Biochemist: The target is a SiaC family regulatory phosphoprotein domain-containing protein from Alphaproteobacteria: MTNLNIVATSRTPKITFKTKAGTLLIEGESYPEDVTGFYDPVFAAVNDYLKSPDAKLDVDIKLIYFNSSSARALMELLDMMDAAGAEGARVSIRWYCDGDDDITREFAEDISADIEHISIDIFELTRDD

The starting binder is a nanobody, numbered sequentially: DVQLVESGGGLVQPGGSLRLSCAYSGSALFIISMDWYRQAPGKERELVAGISIEGGRGADSTNYADSVKGRFTISRDSAKNTVYLQMNSLKPEDTAVYYCNALVLRRSGDYNYWGQGTQVTVSS

Co-folded model of the target and the binder:
């Protein structure tokens, strides 16, 4: 397993997956022109990592902007992680939302209500001057 | 048990103004867009204005039919699943039933939902 590191663009988030540490960071803005092409490598890397029955993964999601196709991709990624949790993987997700961003908070809460085997904690981003 | 509830319709004189609202209620993972359509007697339903919704701090995208540009403004309350249509400089040709439409992401796919409509009548 090698790390996955995707540099942020104006349309796509930064992805930092450190497989030895068991950490995944998704950060920035997400409205890729080809959502499948952008997220499939992420799905593949995470799926492969979580095949180990003792896998532990800490996920931080800091998306300040995302479109509907990215929302679907995130839902699918989290469903994949929940399925791995049913098989013994330990996944903890910290989802950071702007305090004024009711859309993102409600989305994260609705996914969290349906998740059975992993944990999702929702935090408010602290805004400093 | 998804519902869209329009309000704000009524009778108004030419040149007047009305503000329509549409409130979405029910379960949804993500509301993709909310649009206003209208249907005048004997005519097909037509798009009036639409707004595409994004997560985060992103600016929503809006679009308008040519016949209403400069007179109508669509907006959204980010704290509520509610969109508004501000209608200014109303003309008799704007007389119609106005319908709200929402395109919604659910776990089983994307779904369109329609309100029951609100009547707007522009008459002396």
């Amino acid at each position: 397993m090698t790390n996955l590191n995707i540099v942020a663009t104006s349309r796509t988030p930064k992805i930092t997956f450190k497989t030895k540490a068991g950490t995944l960071l998704i950060e920035g803005e997400s409205y890729p022109e080809d959502v499948t092409g952008f997220y499939d490598p992420v799905f593949a890397a995470v799926n492969d990592y979580l095949k180990s029955p003792d896998a532990k993964l800490d996920v931080d999601i800091k998306l300040i902007y995302f479109n509907s196709s990215s929302a679907r991709a995130l839902m699918e990624l989290l469903d994949m992680m929940d399925a791995a949790g049913a098989e013994g993987a330990r996944v903890s997700i910290r989802w950071y939302c702007d305090g004024d961003d009711d859309i993102t908070r409600e989305f994260a809460e609705d996914i969290s209500a349906d998740i059975e085997h992993i944990s999702i904690d929702i935090f408010e981003l602290t805004r400093d001057d | 048990d998804v519902q869209l509830v329009e309000s704000g319709g009524g009778l108004v004189q030419p040149g007047g103004s009305l503000r329509l609202s549409c409130a979405y209620s029910g379960s949804a993972l993500f509301i993709i867009s909310m649009d206003w359509y209208r249907q005048a007697p004997g005519k097909e339903r037509e798009l009036v204005a639409g707004i595409s919704i994004e997560g985060g701090r992103g600016a929503d995208s809006t679009n308008y039919a040519d016949s209403v540009k400069g007179r109508f403004t669509i907006s959204r309350d980010s704290a509520k699943n509610t969109v508004y249509l501000q209608m200014n400089s109303l003309k008799p040709e704007d007389t119609a039933v106005y319908y709200c439409n929402a395109l919604v992401l659910r776990r089983s796919g994307d779904y369109n939902y329609w309100g029951q409509g609100t009547q707007v009548t522009v008459s002396s």

How does it sit?

Structural biologist: All structures and binding outcomes here are computed, not measured. In CDR1, Phe30 nestles among target Phe66, Ser68, Ala71, Ile103 and Phe107, flanked by binder Leu29 and Ile32. CDR2's Glu54 meets target Asn67, while CDR3 contributes Leu105 and salt bridges from Arg107 and Asp110.

Biochemist: True or false: Phe30→Leu with Asp110→Leu would cost the binder some predicted binding.

Structural biologist: True, modelled binding drops, and no reliable pose emerges. The swaps remove the CDR1 ring from its largely hydrophobic pocket and break CDR3's salt bridge to target Arg72. Either could be responsible.

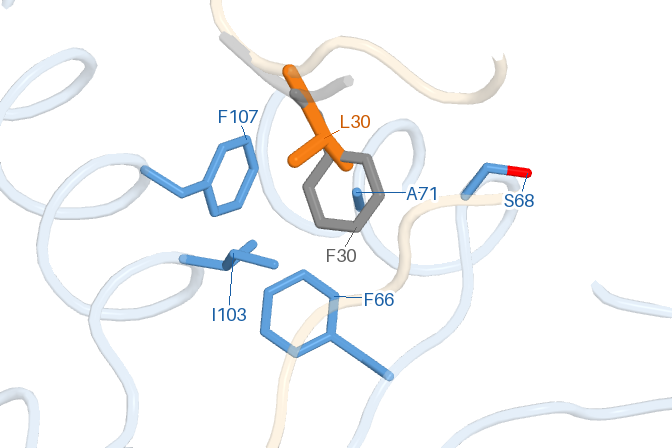
Phe30→Leu beside target Phe66, Ile103 and Phe107, with the old side chain gray, the new orange and target residues blue. In every panel, a dashed line is a polar contact in that particular model; the text counts only contacts that most of the models share.

Biochemist: Is the binder improved by Glu54→Gly with Arg106→Ser?

Structural biologist: It appears so, with a large predicted gain, making this the current lead. Gly54 gives up target Asn67 and just grazes Phe66 and Ile103. CDR3's Arg106 had no stable partner, whereas Ser106 makes a backbone hydrogen bond with target Arg72. Shedding two long, charged side chains may let the loops settle closer.

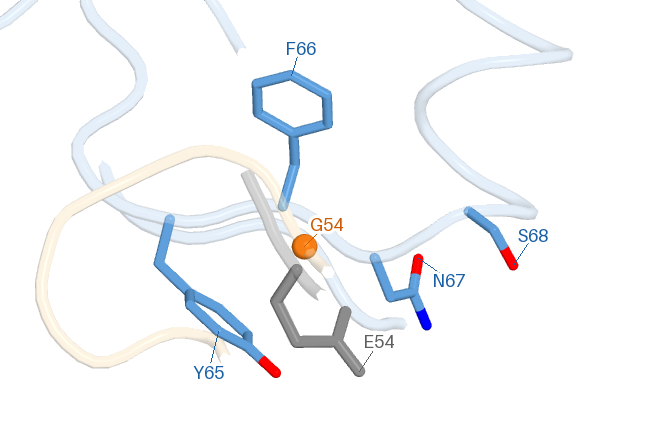
Glu54→Gly near target Tyr65, Phe66, Asn67 and Ser68.

Biochemist: If Ile53→Val and Asp110→Ala were the only differences from the current lead, would binding remain the same?

Structural biologist: No, it is predicted to fall sharply, leaving no credible pose. CDR2's Ile53 rests against target Ile103, and valine is shorter. Alanine cannot pair with target Arg72. That bridge has now gone in two weaker variants, though never alone.

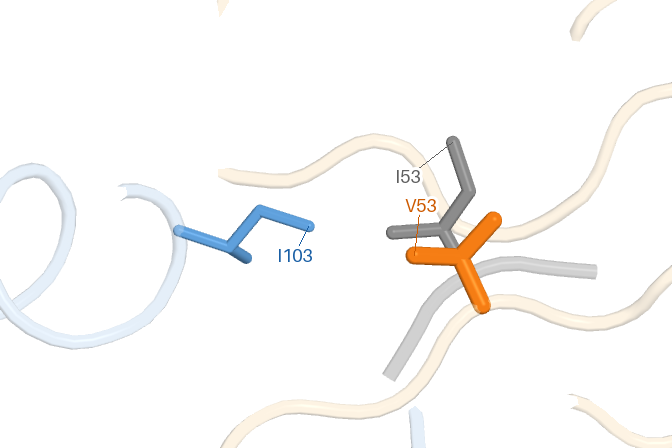
Ile53→Val beside target Ile103.

Biochemist: How does the Leu105→Gln, Gly109→Leu variant fare?

Structural biologist: Far worse in the prediction, with no dependable placement. Leu105 lies against target Ala71 and Arg72, where a polar amide may suit less well. Gly109, also in CDR3, skims that arginine and may lack room for leucine.

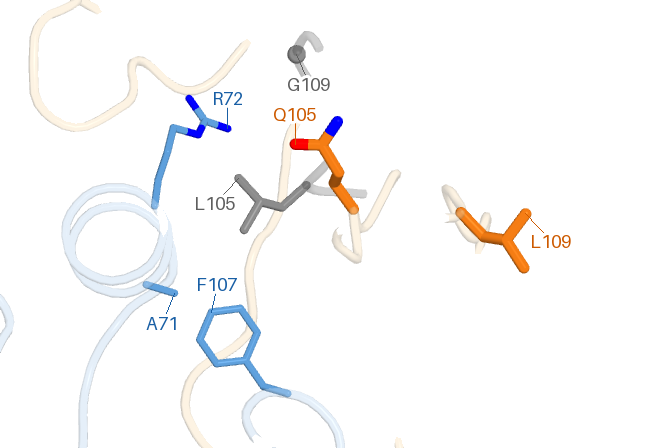
Leu105→Gln and Gly109→Leu near target Ala71, Arg72 and Phe107.

Biochemist: True or false: Phe30→Ile with Leu105→Trp would weaken modelled binding.

Structural biologist: True, greatly, and the pose becomes uncertain. Both positions touch target Ala71. Isoleucine may underfill the phenylalanine's pocket while tryptophan crowds the leucine's site, so staying hydrophobic is apparently not enough.

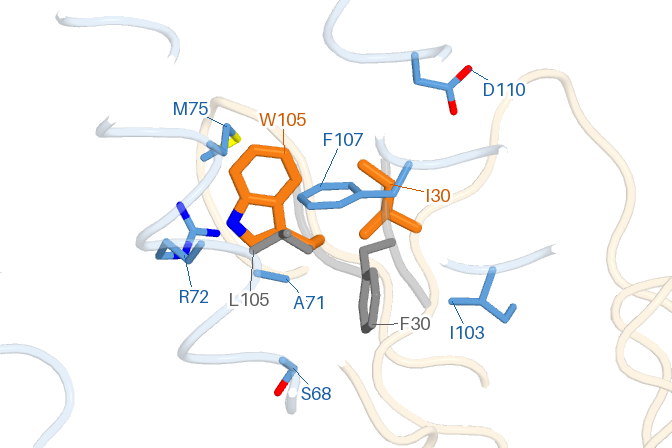
Phe30→Ile and Leu105→Trp overlaid on the earlier pose, near target Ala71, Arg72, Ile103 and Phe107.

Biochemist: Does Gly54→Val improve the binder?

Structural biologist: It appears not; predicted binding hardly changes. Valine leans on target Tyr65, replacing glycine's faint contacts with Phe66 and Ile103. This CDR2 position accepts a small side chain without evident benefit, so glycine stays.

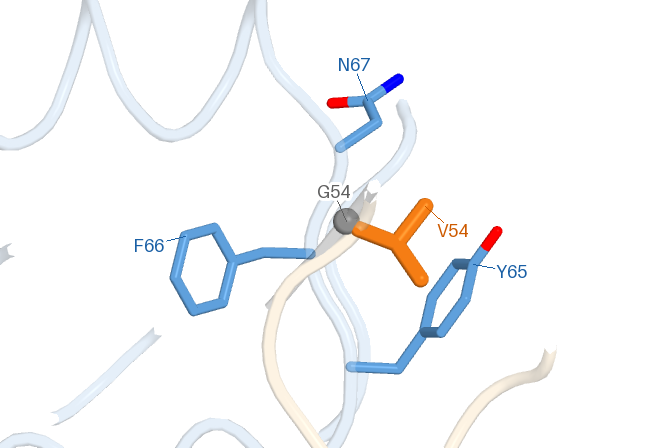
Gly54→Val near target Tyr65, Phe66 and Asn67.

Biochemist: With only Gly55→Trp and Ala59→Asn changed, would binding hold?

Structural biologist: No, computed binding falls steeply, without a convincing pose. In CDR2, Gly55 hydrogen-bonds to target Phe66, backbone to backbone, and Ala59 touches target Tyr65. So close an approach probably leaves little room for tryptophan, though asparagine could also contribute.

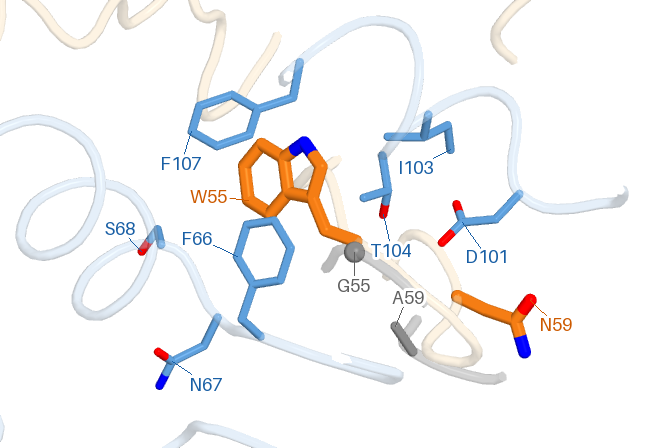
Gly55→Trp and Ala59→Asn with target Phe66, Asp101, Ile103 and Thr104.

Biochemist: Briefly, how does Ser106→Gln compare with the current lead?

Structural biologist: About equally, by prediction, so serine stays. The backbone hydrogen bond with target Arg72 fades to a glancing contact, which suggests that bond is dispensable.

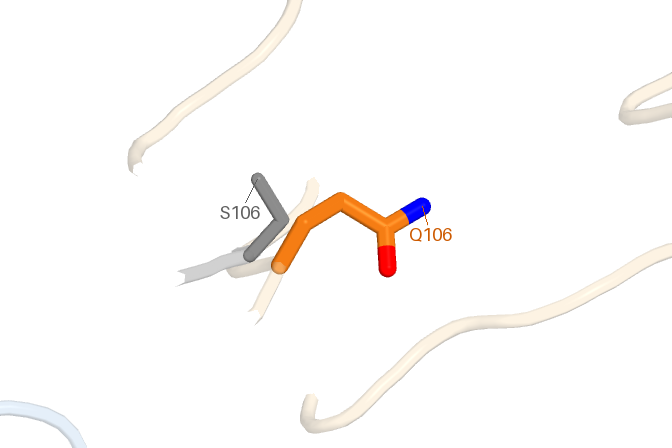
Ser106→Gln, with no target residue close enough to draw.

Biochemist: True or false: Gly56→Asp would cost predicted binding.

Structural biologist: True, a great deal, and no trustworthy pose remains. Gly56's backbone, in CDR2, hydrogen-bonds to target Asp101 and Thr104. Aspartate probably crowds that spot and brings negative charge beside an acidic loop.

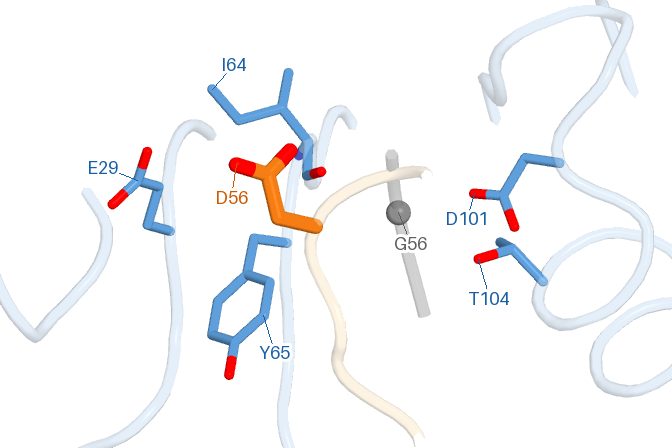
Gly56→Asp overlaid on the earlier pose, near target Tyr65, Asp101 and Thr104.

Biochemist: Is Leu29→Asn with Arg107→Leu an improvement?

Structural biologist: It appears not; modelled binding is much worse and the placement unreliable. Leu29 lies against the target's Asp110. Arg107 reaches across target Met75 to form salt bridges with Asp79 and Asp114, which leucine cannot do. I suspect the lost charge, but the swaps come together.

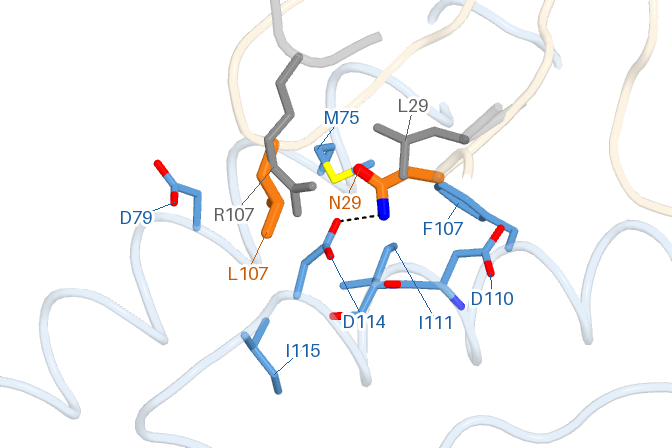
Leu29→Asn and Arg107→Leu near target Met75, Asp79, Asp110 and Asp114.

Biochemist: If Leu105→Tyr were the only difference, would binding stay the same?

Structural biologist: No, it is expected to drop heavily, with no clear pose. Here position 105 alone is responsible. Tyrosine's hydroxyl-tipped ring may be too long or too polar for leucine's place against target Ala71 and Arg72.

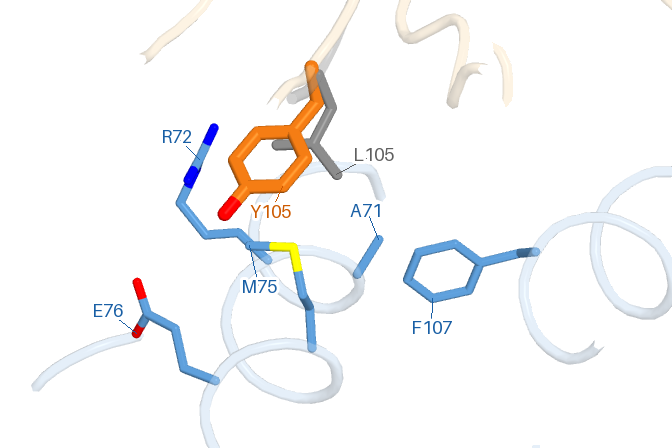
Leu105→Tyr overlaid on the earlier pose, near target Ala71, Arg72 and Met75.

Biochemist: How does Arg57→Ile fare?

Structural biologist: Better in the prediction, and it becomes the current lead. This CDR2 arginine only brushed target Ile64 and Asp98. Isoleucine settles against Asp98, Asp100 and Asp101, while binder Leu105 gains target Met75. Arginine might seem the natural partner for an acidic loop, but it formed no salt bridge, and a compact shape seems to fit better.

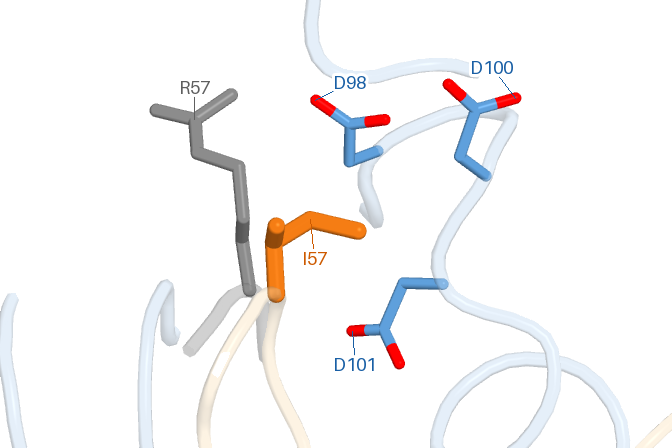
Arg57→Ile beside target Asp98, Asp100 and Asp101.

Biochemist: True or false: Gly58→Asn with Tyr111→Glu would reduce computed binding.

Structural biologist: False; predicted binding improves, and this is now the current lead. CDR2's position 58 loses a faint touch on target Tyr65, and CDR3's position 111 has no lasting contact before or after. Binder Leu105 gains target Phe107, perhaps through a loop shift, but the swapped residues' own contacts don't explain the gain.

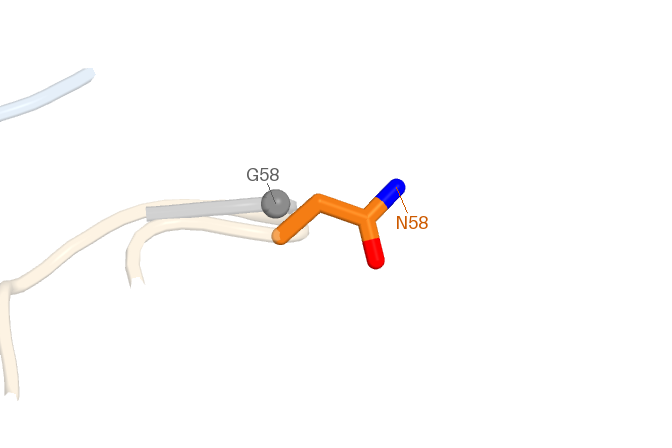
Gly58→Asn, with no target residue near enough to draw.

Biochemist: Do Leu105→Phe and Arg107→Lys improve the binder?

Structural biologist: It appears not; predicted binding worsens. Phenylalanine keeps leucine's partners, target Ala71, Arg72, Met75 and Phe107. Lysine still bridges to target Asp114 but loses Asp79 and the packing on Met75, and binder Ser106 loses its hydrogen bond. Arginine's broad guanidinium may span both aspartates better, though the ring could share the blame.

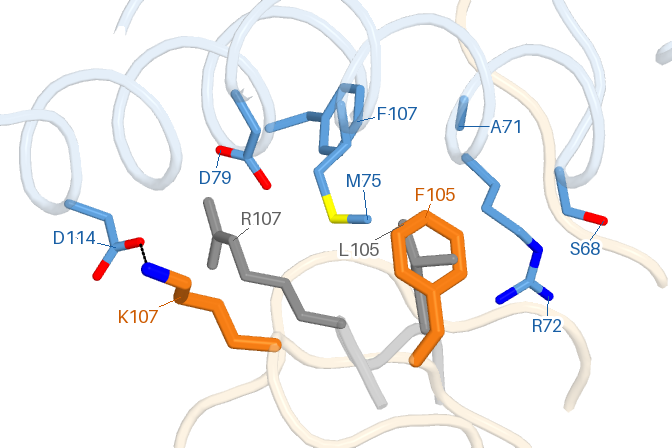
Leu105→Phe and Arg107→Lys near target Arg72, Met75, Asp79 and Asp114.

Biochemist: Would binding be unchanged with Gly54→Leu and Leu105→Tyr?

Structural biologist: No, modelled binding plunges and the pose is unresolved. Tyrosine again replaces the leucine lying on target Ala71, Arg72, Met75 and Phe107. It was damaging alone, so this says little about leucine at 54, near target Phe66.

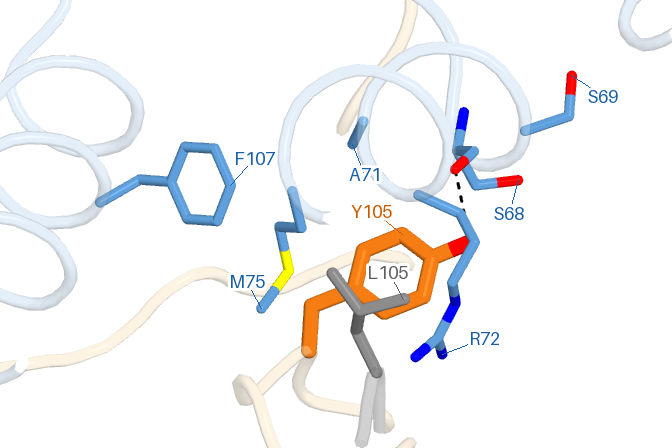
Leu105→Tyr near target Ala71, Arg72, Met75 and Phe107.

Biochemist: How does Gly54→Glu with Gly109→Ser compare?

Structural biologist: Far worse by computation, with no settled pose. The starting glutamate returns near target Phe66 and Ile103, and a side chain appears beside target Arg72. Glutamate may fit poorly, or CDR3 may need glycine's flexibility; this pair cannot distinguish them.

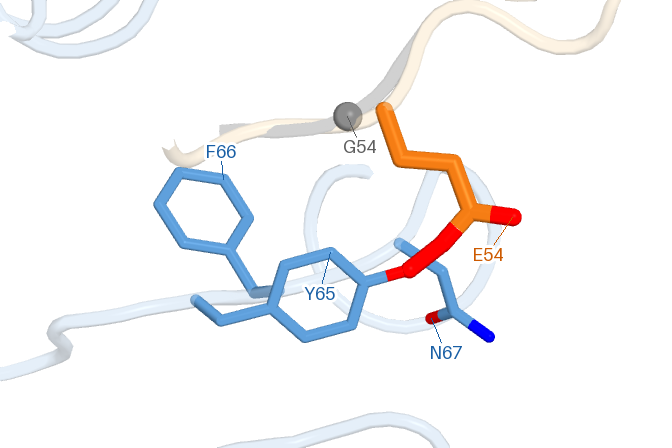
Gly54→Glu near target Tyr65, Phe66 and Asn67.

Biochemist: True or false: Gly55→Pro would sacrifice some predicted binding.

Structural biologist: True, a large amount, and no plausible pose holds. Proline has no amide hydrogen and restricts the backbone, either of which could disrupt Gly55's hydrogen bond with target Phe66.

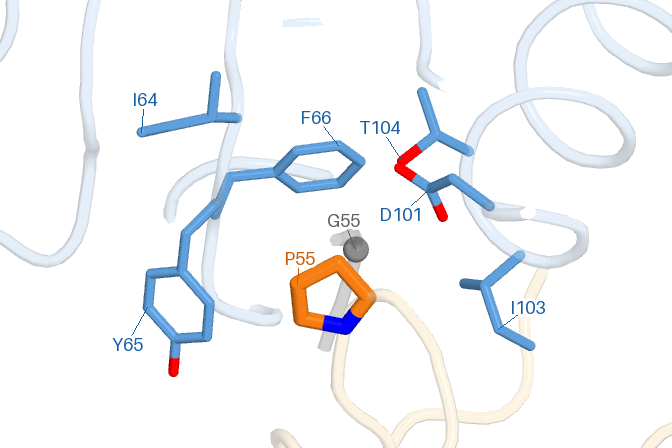
Gly55→Pro overlaid on the earlier pose, near target Tyr65, Phe66 and Ile103.

Biochemist: Which design is best overall?

Structural biologist: The one carrying Glu54→Gly, Arg57→Ile, Gly58→Asn, Arg106→Ser and Tyr111→Glu. It has a confidently modelled interface and is predicted to bind far better than the start: DVQLVESGGGLVQPGGSLRLSCAYSGSALFIISMDWYRQAPGKERELVAGISIGGGINADSTNYADSVKGRFTISRDSAKNTVYLQMNSLKPEDTAVYYCNALVLSRSGDENYWGQGTQVTVSS

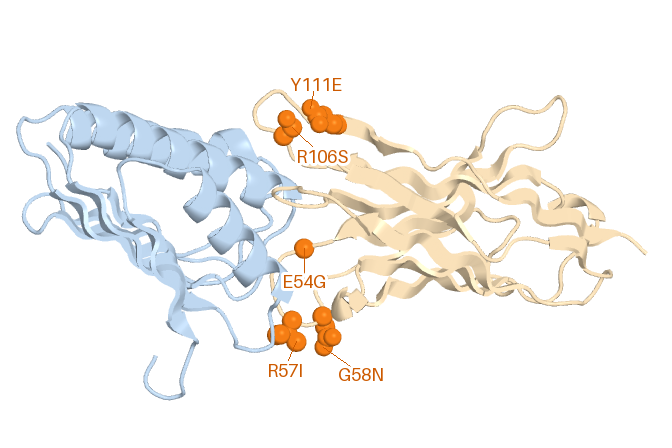
The final complex, with the target pale blue, the binder pale orange and side chains differing from the start as orange spheres.

Biochemist: What does this target want from a binder?

Structural biologist: The predictions favor Phe30 in the pocket around target Phe66, Ile103 and Phe107, supported by binder Leu29 and Ile53, with a medium-sized aliphatic side chain, Leu105, against target Ala71, Arg72 and Met75. They favor Arg107 spanning target Asp79 and Asp114, and the binder's Asp110 facing target Arg72. Apart from position 105, that evidence comes from paired swaps.

In CDR2, they favor glycines at 55 and 56 for close backbone hydrogen bonding, a compact isoleucine at 57 and something small at 54. Position 106 accepts serine or glutamine. They argue against proline at 55, aspartate at 56 and tyrosine at 105 and, less certainly, against other large or polar replacements at 105, losing the ring at 30, adding a side chain at 109 or removing either salt-bridging residue.